A minibinder against a Listeria DUF443 family protein

A phenylalanine sits in a hydrophobic, helical stretch of our target, a DUF443 family protein from Listeria, with leucines and other aromatic rings for neighbours. Over this surface lies an 86-residue minibinder of three helices.

The target sequence is: MTIKITRKTGIGSGITPVKIRIENEEIVKLDNHQSHFFMPKMEKTKVCVTNWFYGSQEAVLENNNDVIVRINRKALILNYSMFPFLFFGLLATSWESTVIALILCLASFFYSRKHWFEFVKIK

The starting binder is: MSLKDIKNLILFLIRLDKLPNDESKKITEFALSIVTKLKEKAKNKGDSKEKIEKYEIIEIAFEIQLIINDIREKIVEKIIEKNKHE

Predicted starting complex, target first:
């Protein structure tokens, strides 16, 4: 009767532990590929993940769930989209390309505050 | 190299640090290869010294970023080994 949370966020985000908040009371730090086991006090347990300014949507876990924390692909794609504009702005000294990149950077930042990490149930 | 170019380079490097290390390394290697080719083309065409120096500064910055990526990789490997003994 336990819940297992495993972090699989890749090497790039692995230097610092992420903070997993369980029911807004307990905070557990996980390194990449580390697992945390706990016994839920209730049938459904609310969890979320944060690391600095980046976080996740709140997830509801049930008893005996086995979940992983990973990086949301939509957040990754949004972050990737700015690099061509930054690179072109750098090479061509293009302020227009730089402005587009800055807009994408802001969009990526605000999206990533609640959508950078996600929980995926393995079962 | 202009102040605007420096800001773009710094922002590029900052955003690379937010990516998973594997993806950051791949993007940096690809960008470095393009800059190196552009530098060689600029030298062959006799482009201005300022343009060639700009490419050289960008190459150095990306080479440093690749060193950072290697260090981060080693740190994560050490963390994984520690977790296996717990």

All structures and outcomes here are computed predictions, so experiments might show different effects on binding.

That phenylalanine is the target's F87, and the binder surrounds it with F12, A31, I34, V35 and F62. Each mutant is compared with the parent, the best design up to that point, and substitutions are always in the binder.

We begin with F12Y and R72I together, and predicted affinity decreases sharply. In the parent, F12 lies against the target's F83, L86 and F87, while R72 touches target I15 and hydrogen bonds to the backbone of G12. The mutant cannot be placed reliably. A hydroxyl may be costly among those nonpolar side chains, but this pair alone cannot assign the blame.

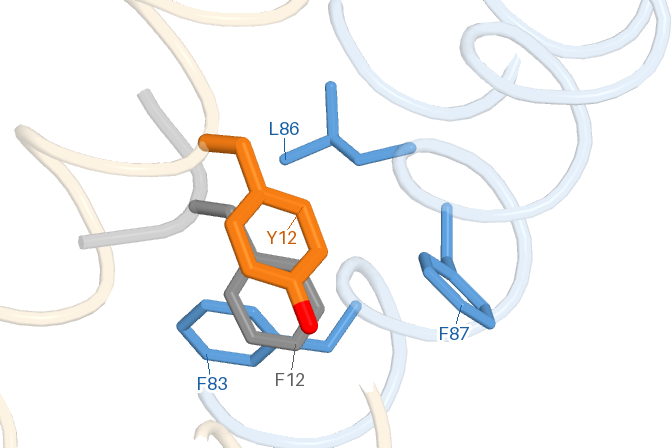
F12Y beside target F83, L86 and F87, with the old side chain gray, the new one orange and target residues blue. Dashes in these pictures mark polar contacts in a single prediction; only those that persist from model to model count as bonds in the text.

A31I, in helix 2, brings a large decrease in predicted affinity. The alanine rests against target F87, and with isoleucine no dependable binding arrangement emerges. Presumably the space fits a methyl group and cannot take a larger, branched side chain.

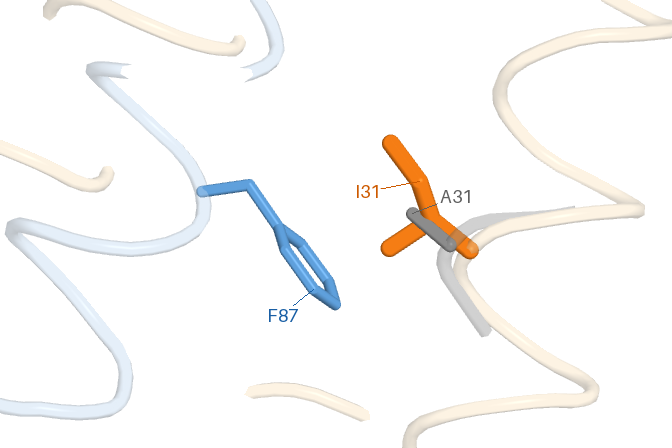
A31I next to target F87.

With D5I, early in helix 1, predicted affinity decreases steeply. The aspartate touches target T93 and hydrogen bonds to it. An isoleucine side chain cannot make that bond, which is a plausible cause, although the mutant's placement is too uncertain to inspect.

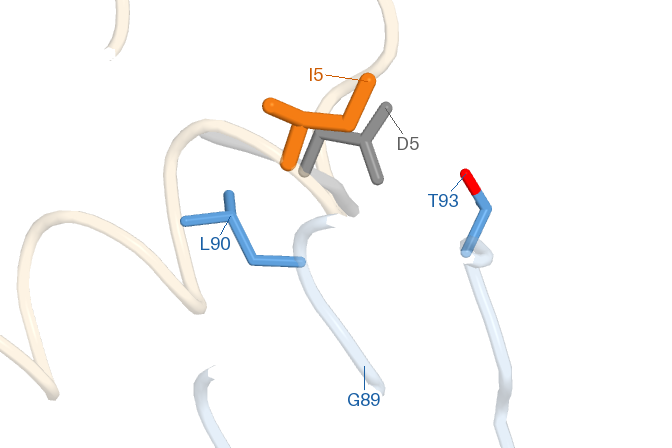
D5I with target G89, L90 and T93.

R72T, in helix 3, leaves predicted affinity about the same. Threonine gives up the bond to the target's G12 backbone and only grazes I15. Meanwhile binder N21 trades its contact with target I11 for a backbone hydrogen bond to G12. Either that compensates, or the arginine contributes little.

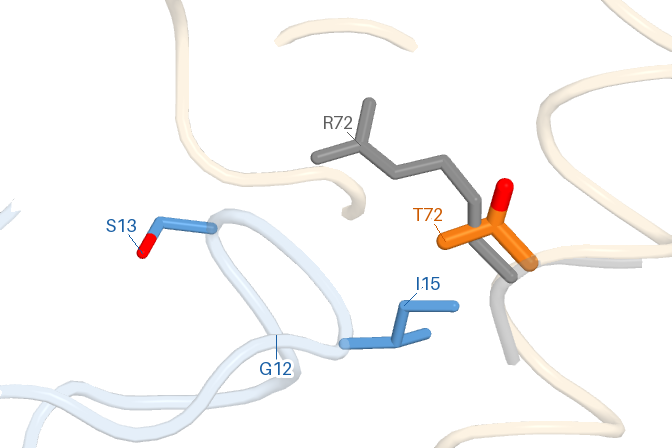
R72T near target G12, S13 and I15.

Next is K4I, near the start of helix 1, and predicted affinity increases. Lysine lies against target W95, whereas isoleucine settles on target T93, and binder N8 gains contact with target G89. A compact nonpolar side chain may seat this end of the helix more closely. K4I is carried forward.

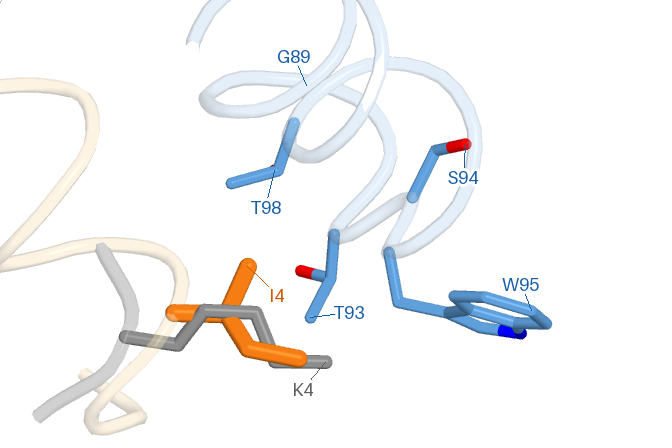
K4I among target G89, T93, S94, W95 and T98.

Combining L19S with E23D decreases predicted affinity greatly. L19, in the loop after helix 1, nestles against the target's N79, Y80 and F83, and E23 in helix 2 leans on the same tyrosine. The mutant has no trustworthy modelled position. Serine would remove much of the loop's nonpolar surface, though both side chains are shortened at once.

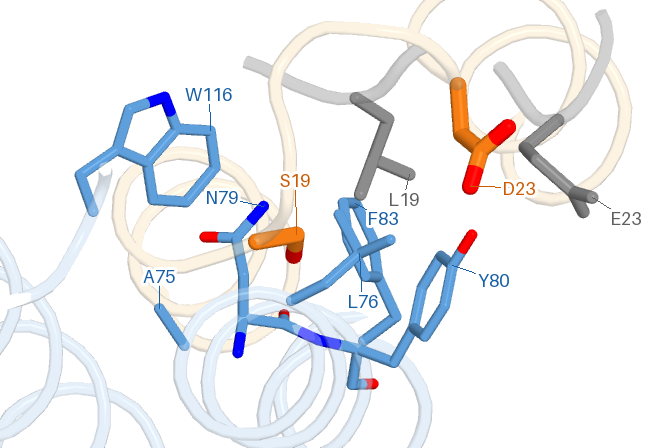
L19S and E23D laid onto the earlier design's pose, near target L76, N79, Y80 and F83.

For P20I, in the same loop, the decrease in predicted affinity is large. Proline contacts target L76 in the parent, and the mutant finds no convincing fit. Because proline restricts the backbone, it may hold the loop in a shape that isoleucine cannot maintain.

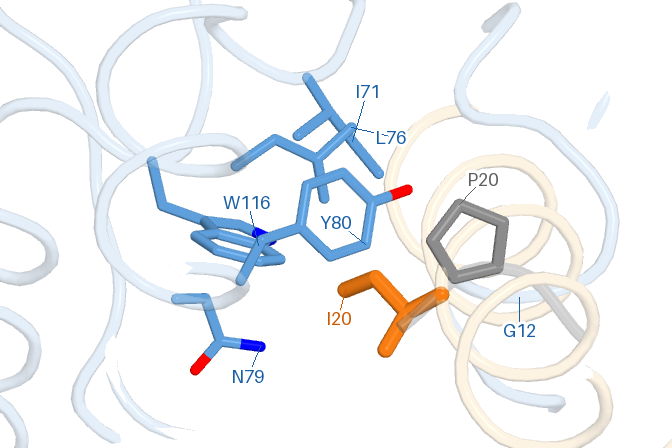
P20I laid onto the earlier design's pose, with target I71, L76, N79 and Y80.

Back in helix 1, R15N increases predicted affinity. Arginine hydrogen bonds to target N79 and touches M82, F83 and C105; asparagine keeps only M82 and F83. Elsewhere, binder K18 gains a hydrogen bond to target S108, and binder E23 stops leaning on target Y80. Perhaps a small, neutral side chain suits this largely nonpolar patch better than a long, charged one. This mutant becomes the parent.

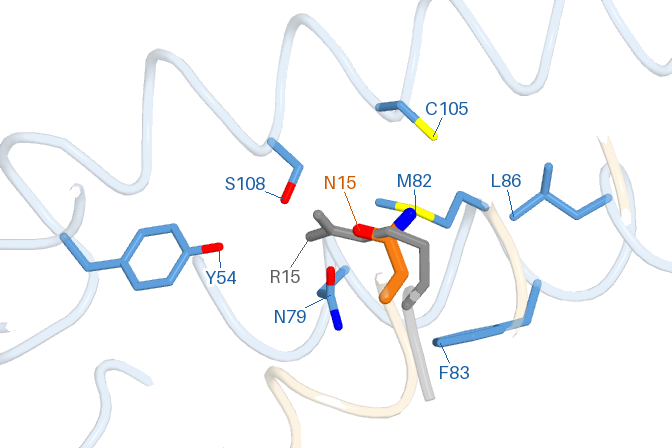
R15N with target N79, M82, F83, C105 and S108.

Predicted affinity increases with V76A, in helix 3. Both side chains touch target I11, and the gains appear elsewhere: binder I4 reaches target T98, and binder K18 hydrogen bonds to target S112. Less bulk may let the whole binder settle a little differently. We keep the alanine.

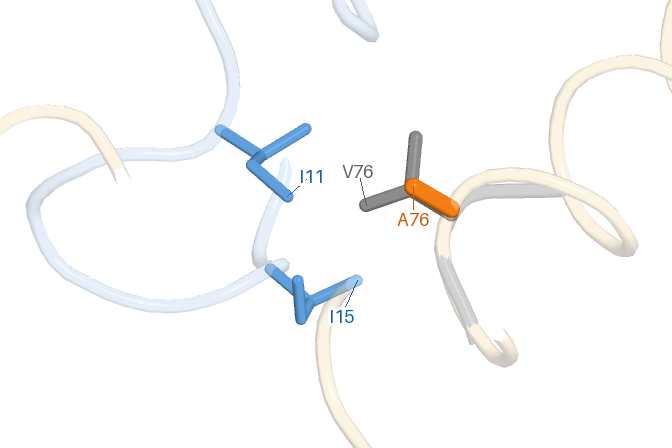
V76A beside target I11 and I15.

Next door, I75L makes no appreciable difference to predicted affinity. Either isomer covers target I15, suggesting that the exact branching matters little, although binder I4 slips away from target T98. The parent retains isoleucine.

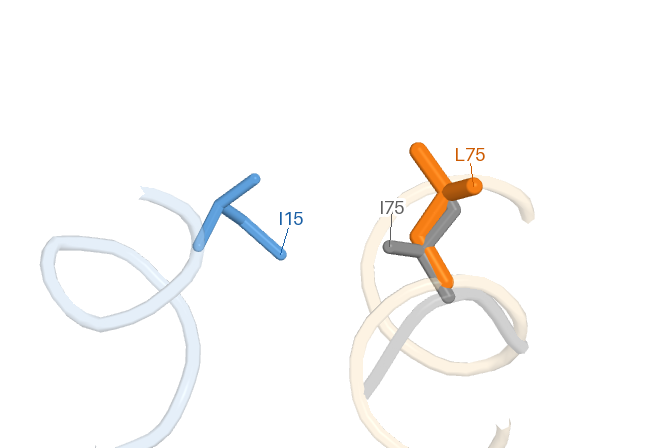
I75L against target I15.

Returning to the loop with L19R, we see predicted affinity decrease markedly. Arginine still touches target N79 and F83, adds a hydrogen bond to N79 and reaches W116, but it leaves Y80. Binder A76 gains target I15, while binder I4, D17 and K18 lose their links to target T98, S13 and Y54, respectively. The new bond apparently cannot repay putting a charge where leucine fitted between aromatic rings.

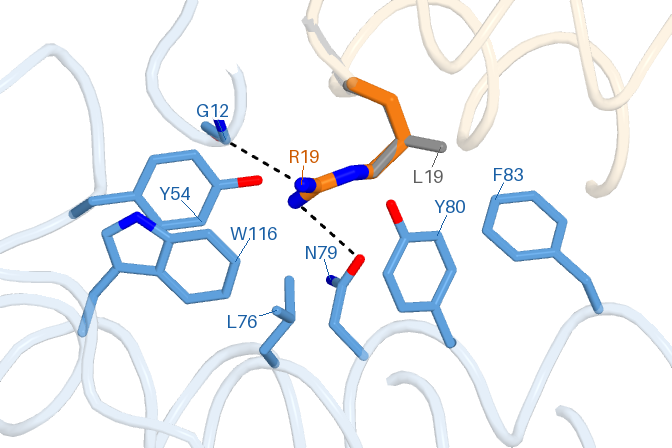
L19R with target Y54, N79, Y80, F83 and W116, the old binder laid onto the new pose.

R72I, now by itself, leaves predicted affinity essentially unchanged and is not kept. Isoleucine contacts target I15 as arginine does. Binder N83 gains a hydrogen bond to target D31, and the backbone bond between binder D17 and target S13 disappears. Although the parent has changed, this points to F12Y as the likely trouble in our first mutant.

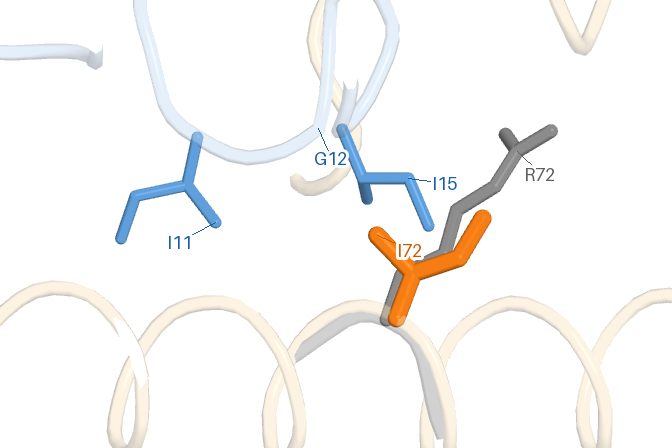
R72I near target I11, G12 and I15.

Lengthening a helix 1 side chain with N8Q decreases predicted affinity. Asparagine hydrogen bonds to both the target's T98 and its G89 backbone. Glutamine keeps the T98 bond but loses the backbone bond and the contact with target L86. Binder I4 also leaves target T93, and binder D17 releases target S13. The extra methylene probably carries the amide past the spot where it can serve both partners.

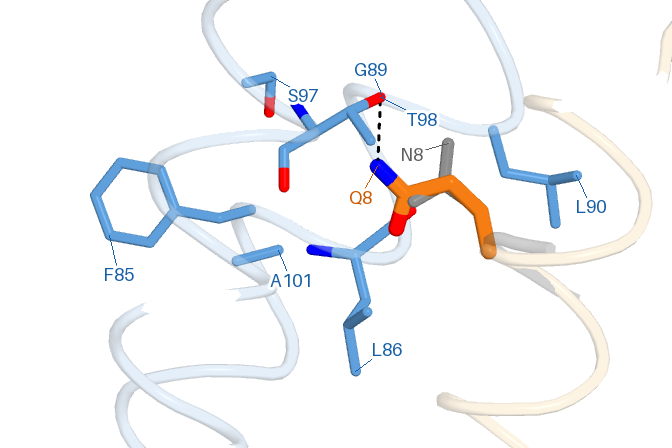
N8Q among target L86, G89, L90 and T98.

With F12L and K18R together, predicted affinity holds about level, and the parent stands. Leucine covers the same target F83, L86 and F87 as phenylalanine, so a ring seems dispensable. Arginine keeps the hydrogen bonds to target S108 and S112 and adds one to Y54, but loses W116. The binder's backbone bonds to target S13 go too, as does the contact of binder I27 with target F83. Gains and losses could be cancelling.

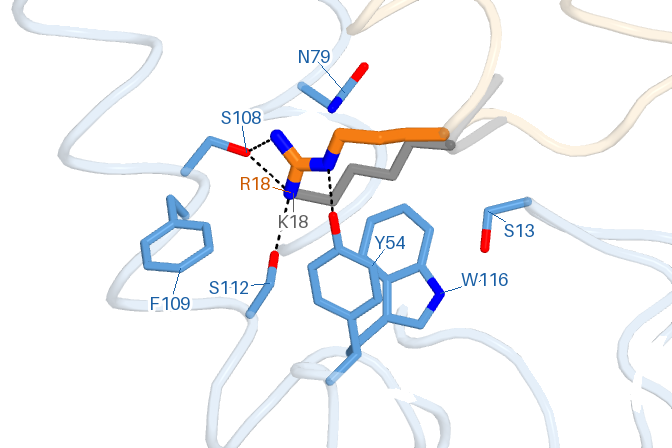
K18R with target S13, Y54, S108, S112 and W116.

N15I produces a steep decrease in predicted affinity. Isoleucine keeps target M82 and F83 and adds L86 and C105, and binder L11 reaches target L102. However, binder I4, N8 and D17 lose interactions with target T98, G89 and S13, respectively. The contacts do not readily explain so large an effect, though a branched side chain might nudge helix 1 out of place.

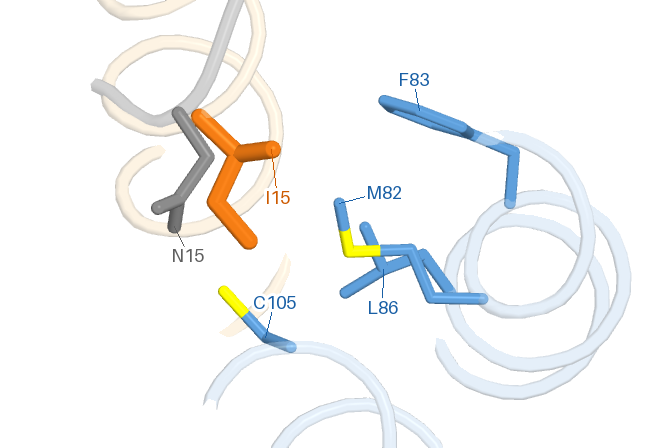
N15I with target M82, F83, L86 and C105, the old binder laid onto the new pose.

The pair S2E and K7E has little effect on predicted affinity. Glutamate at position 2 rests on target T93, which serine only brushes, while glutamate at position 7 loses lysine's faint contact with target T98. Both positions appear peripheral, and neither substitution is retained.

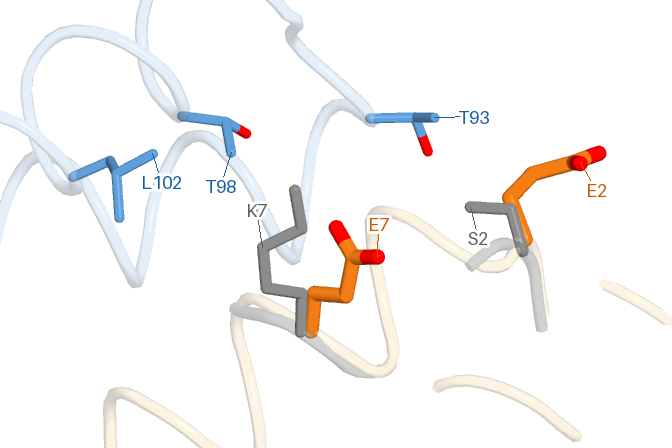
S2E and K7E near target T93, T98 and L102.

When K7I is paired with E86Q, predicted affinity increases. Position 7 still just skims target T98, and the binder's terminal residue 86 makes no lasting target contact in either form. Around them, binder I4 exchanges target T98 for W95, binder L11 gains target L102, and binder N83 hydrogen bonds to target D31, while binder D17 loses its bond to target S13. The benefit looks indirect, and we cannot credit either substitution alone. Both enter the parent.

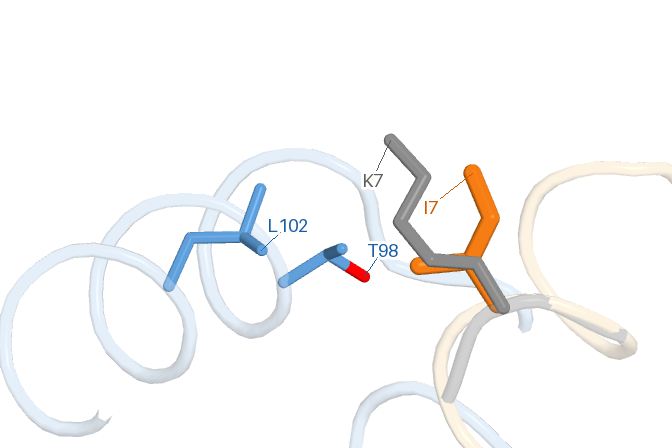
K7I beside target T98 and L102.

E23D alone leaves predicted affinity about where it was, so glutamate stays. Aspartate preserves the hydrogen bond to target Y80 and also lies against that residue. This tolerance suggests that L19S caused the loss when the two came together in an earlier parent.

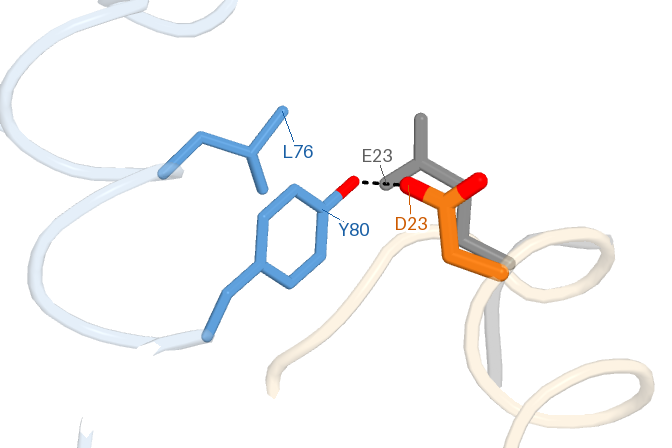
E23D with target L76 and Y80.

The best design of the series carries K4I, K7I, R15N, V76A and E86Q, and its predicted affinity is far above that of the start.

Its sequence is: MSLIDIINLILFLINLDKLPNDESKKITEFALSIVTKLKEKAKNKGDSKEKIEKYEIIEIAFEIQLIINDIREKIAEKIIEKNKHQ

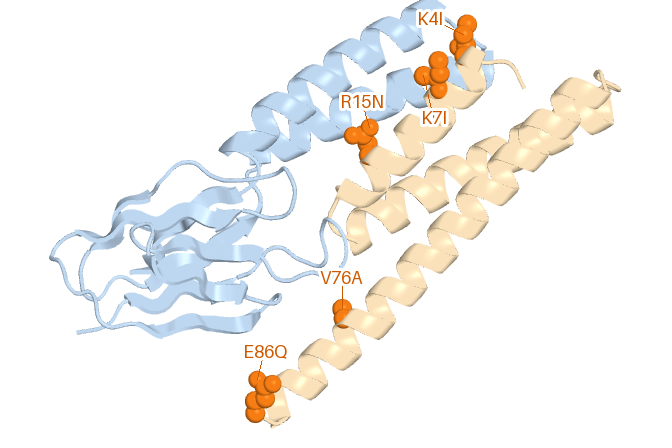
The whole final complex, with the target pale blue, the binder pale orange and side chains that differ from the start as orange spheres.

So what does this target want? The predictions favor nonpolar cover over its F83, L86, F87, L90 and L91. On the binder, that means phenylalanine or perhaps leucine at 12, a small alanine at 31, and leucine at 19 followed by proline at 20. Around this core they favor well-placed polar groups: D5 for target T93, N8 for target G89 and T98, a basic residue at 18 for target S108 and S112, and either acid at 23 for target Y80.

They also prefer isoleucine at binder position 4, asparagine at 15, alanine at 76, and I7 together with Q86, while 72 and 75 tolerate the alternatives tried. They argue against bulk at 31, a longer amide at 8, arginine and probably serine at 19, and probably tyrosine at 12. And however hydrophobic this target looks, they disfavor isoleucine at binder positions 5, 15 and 20, where hydrogen bonding, size or backbone shape seems to count for more.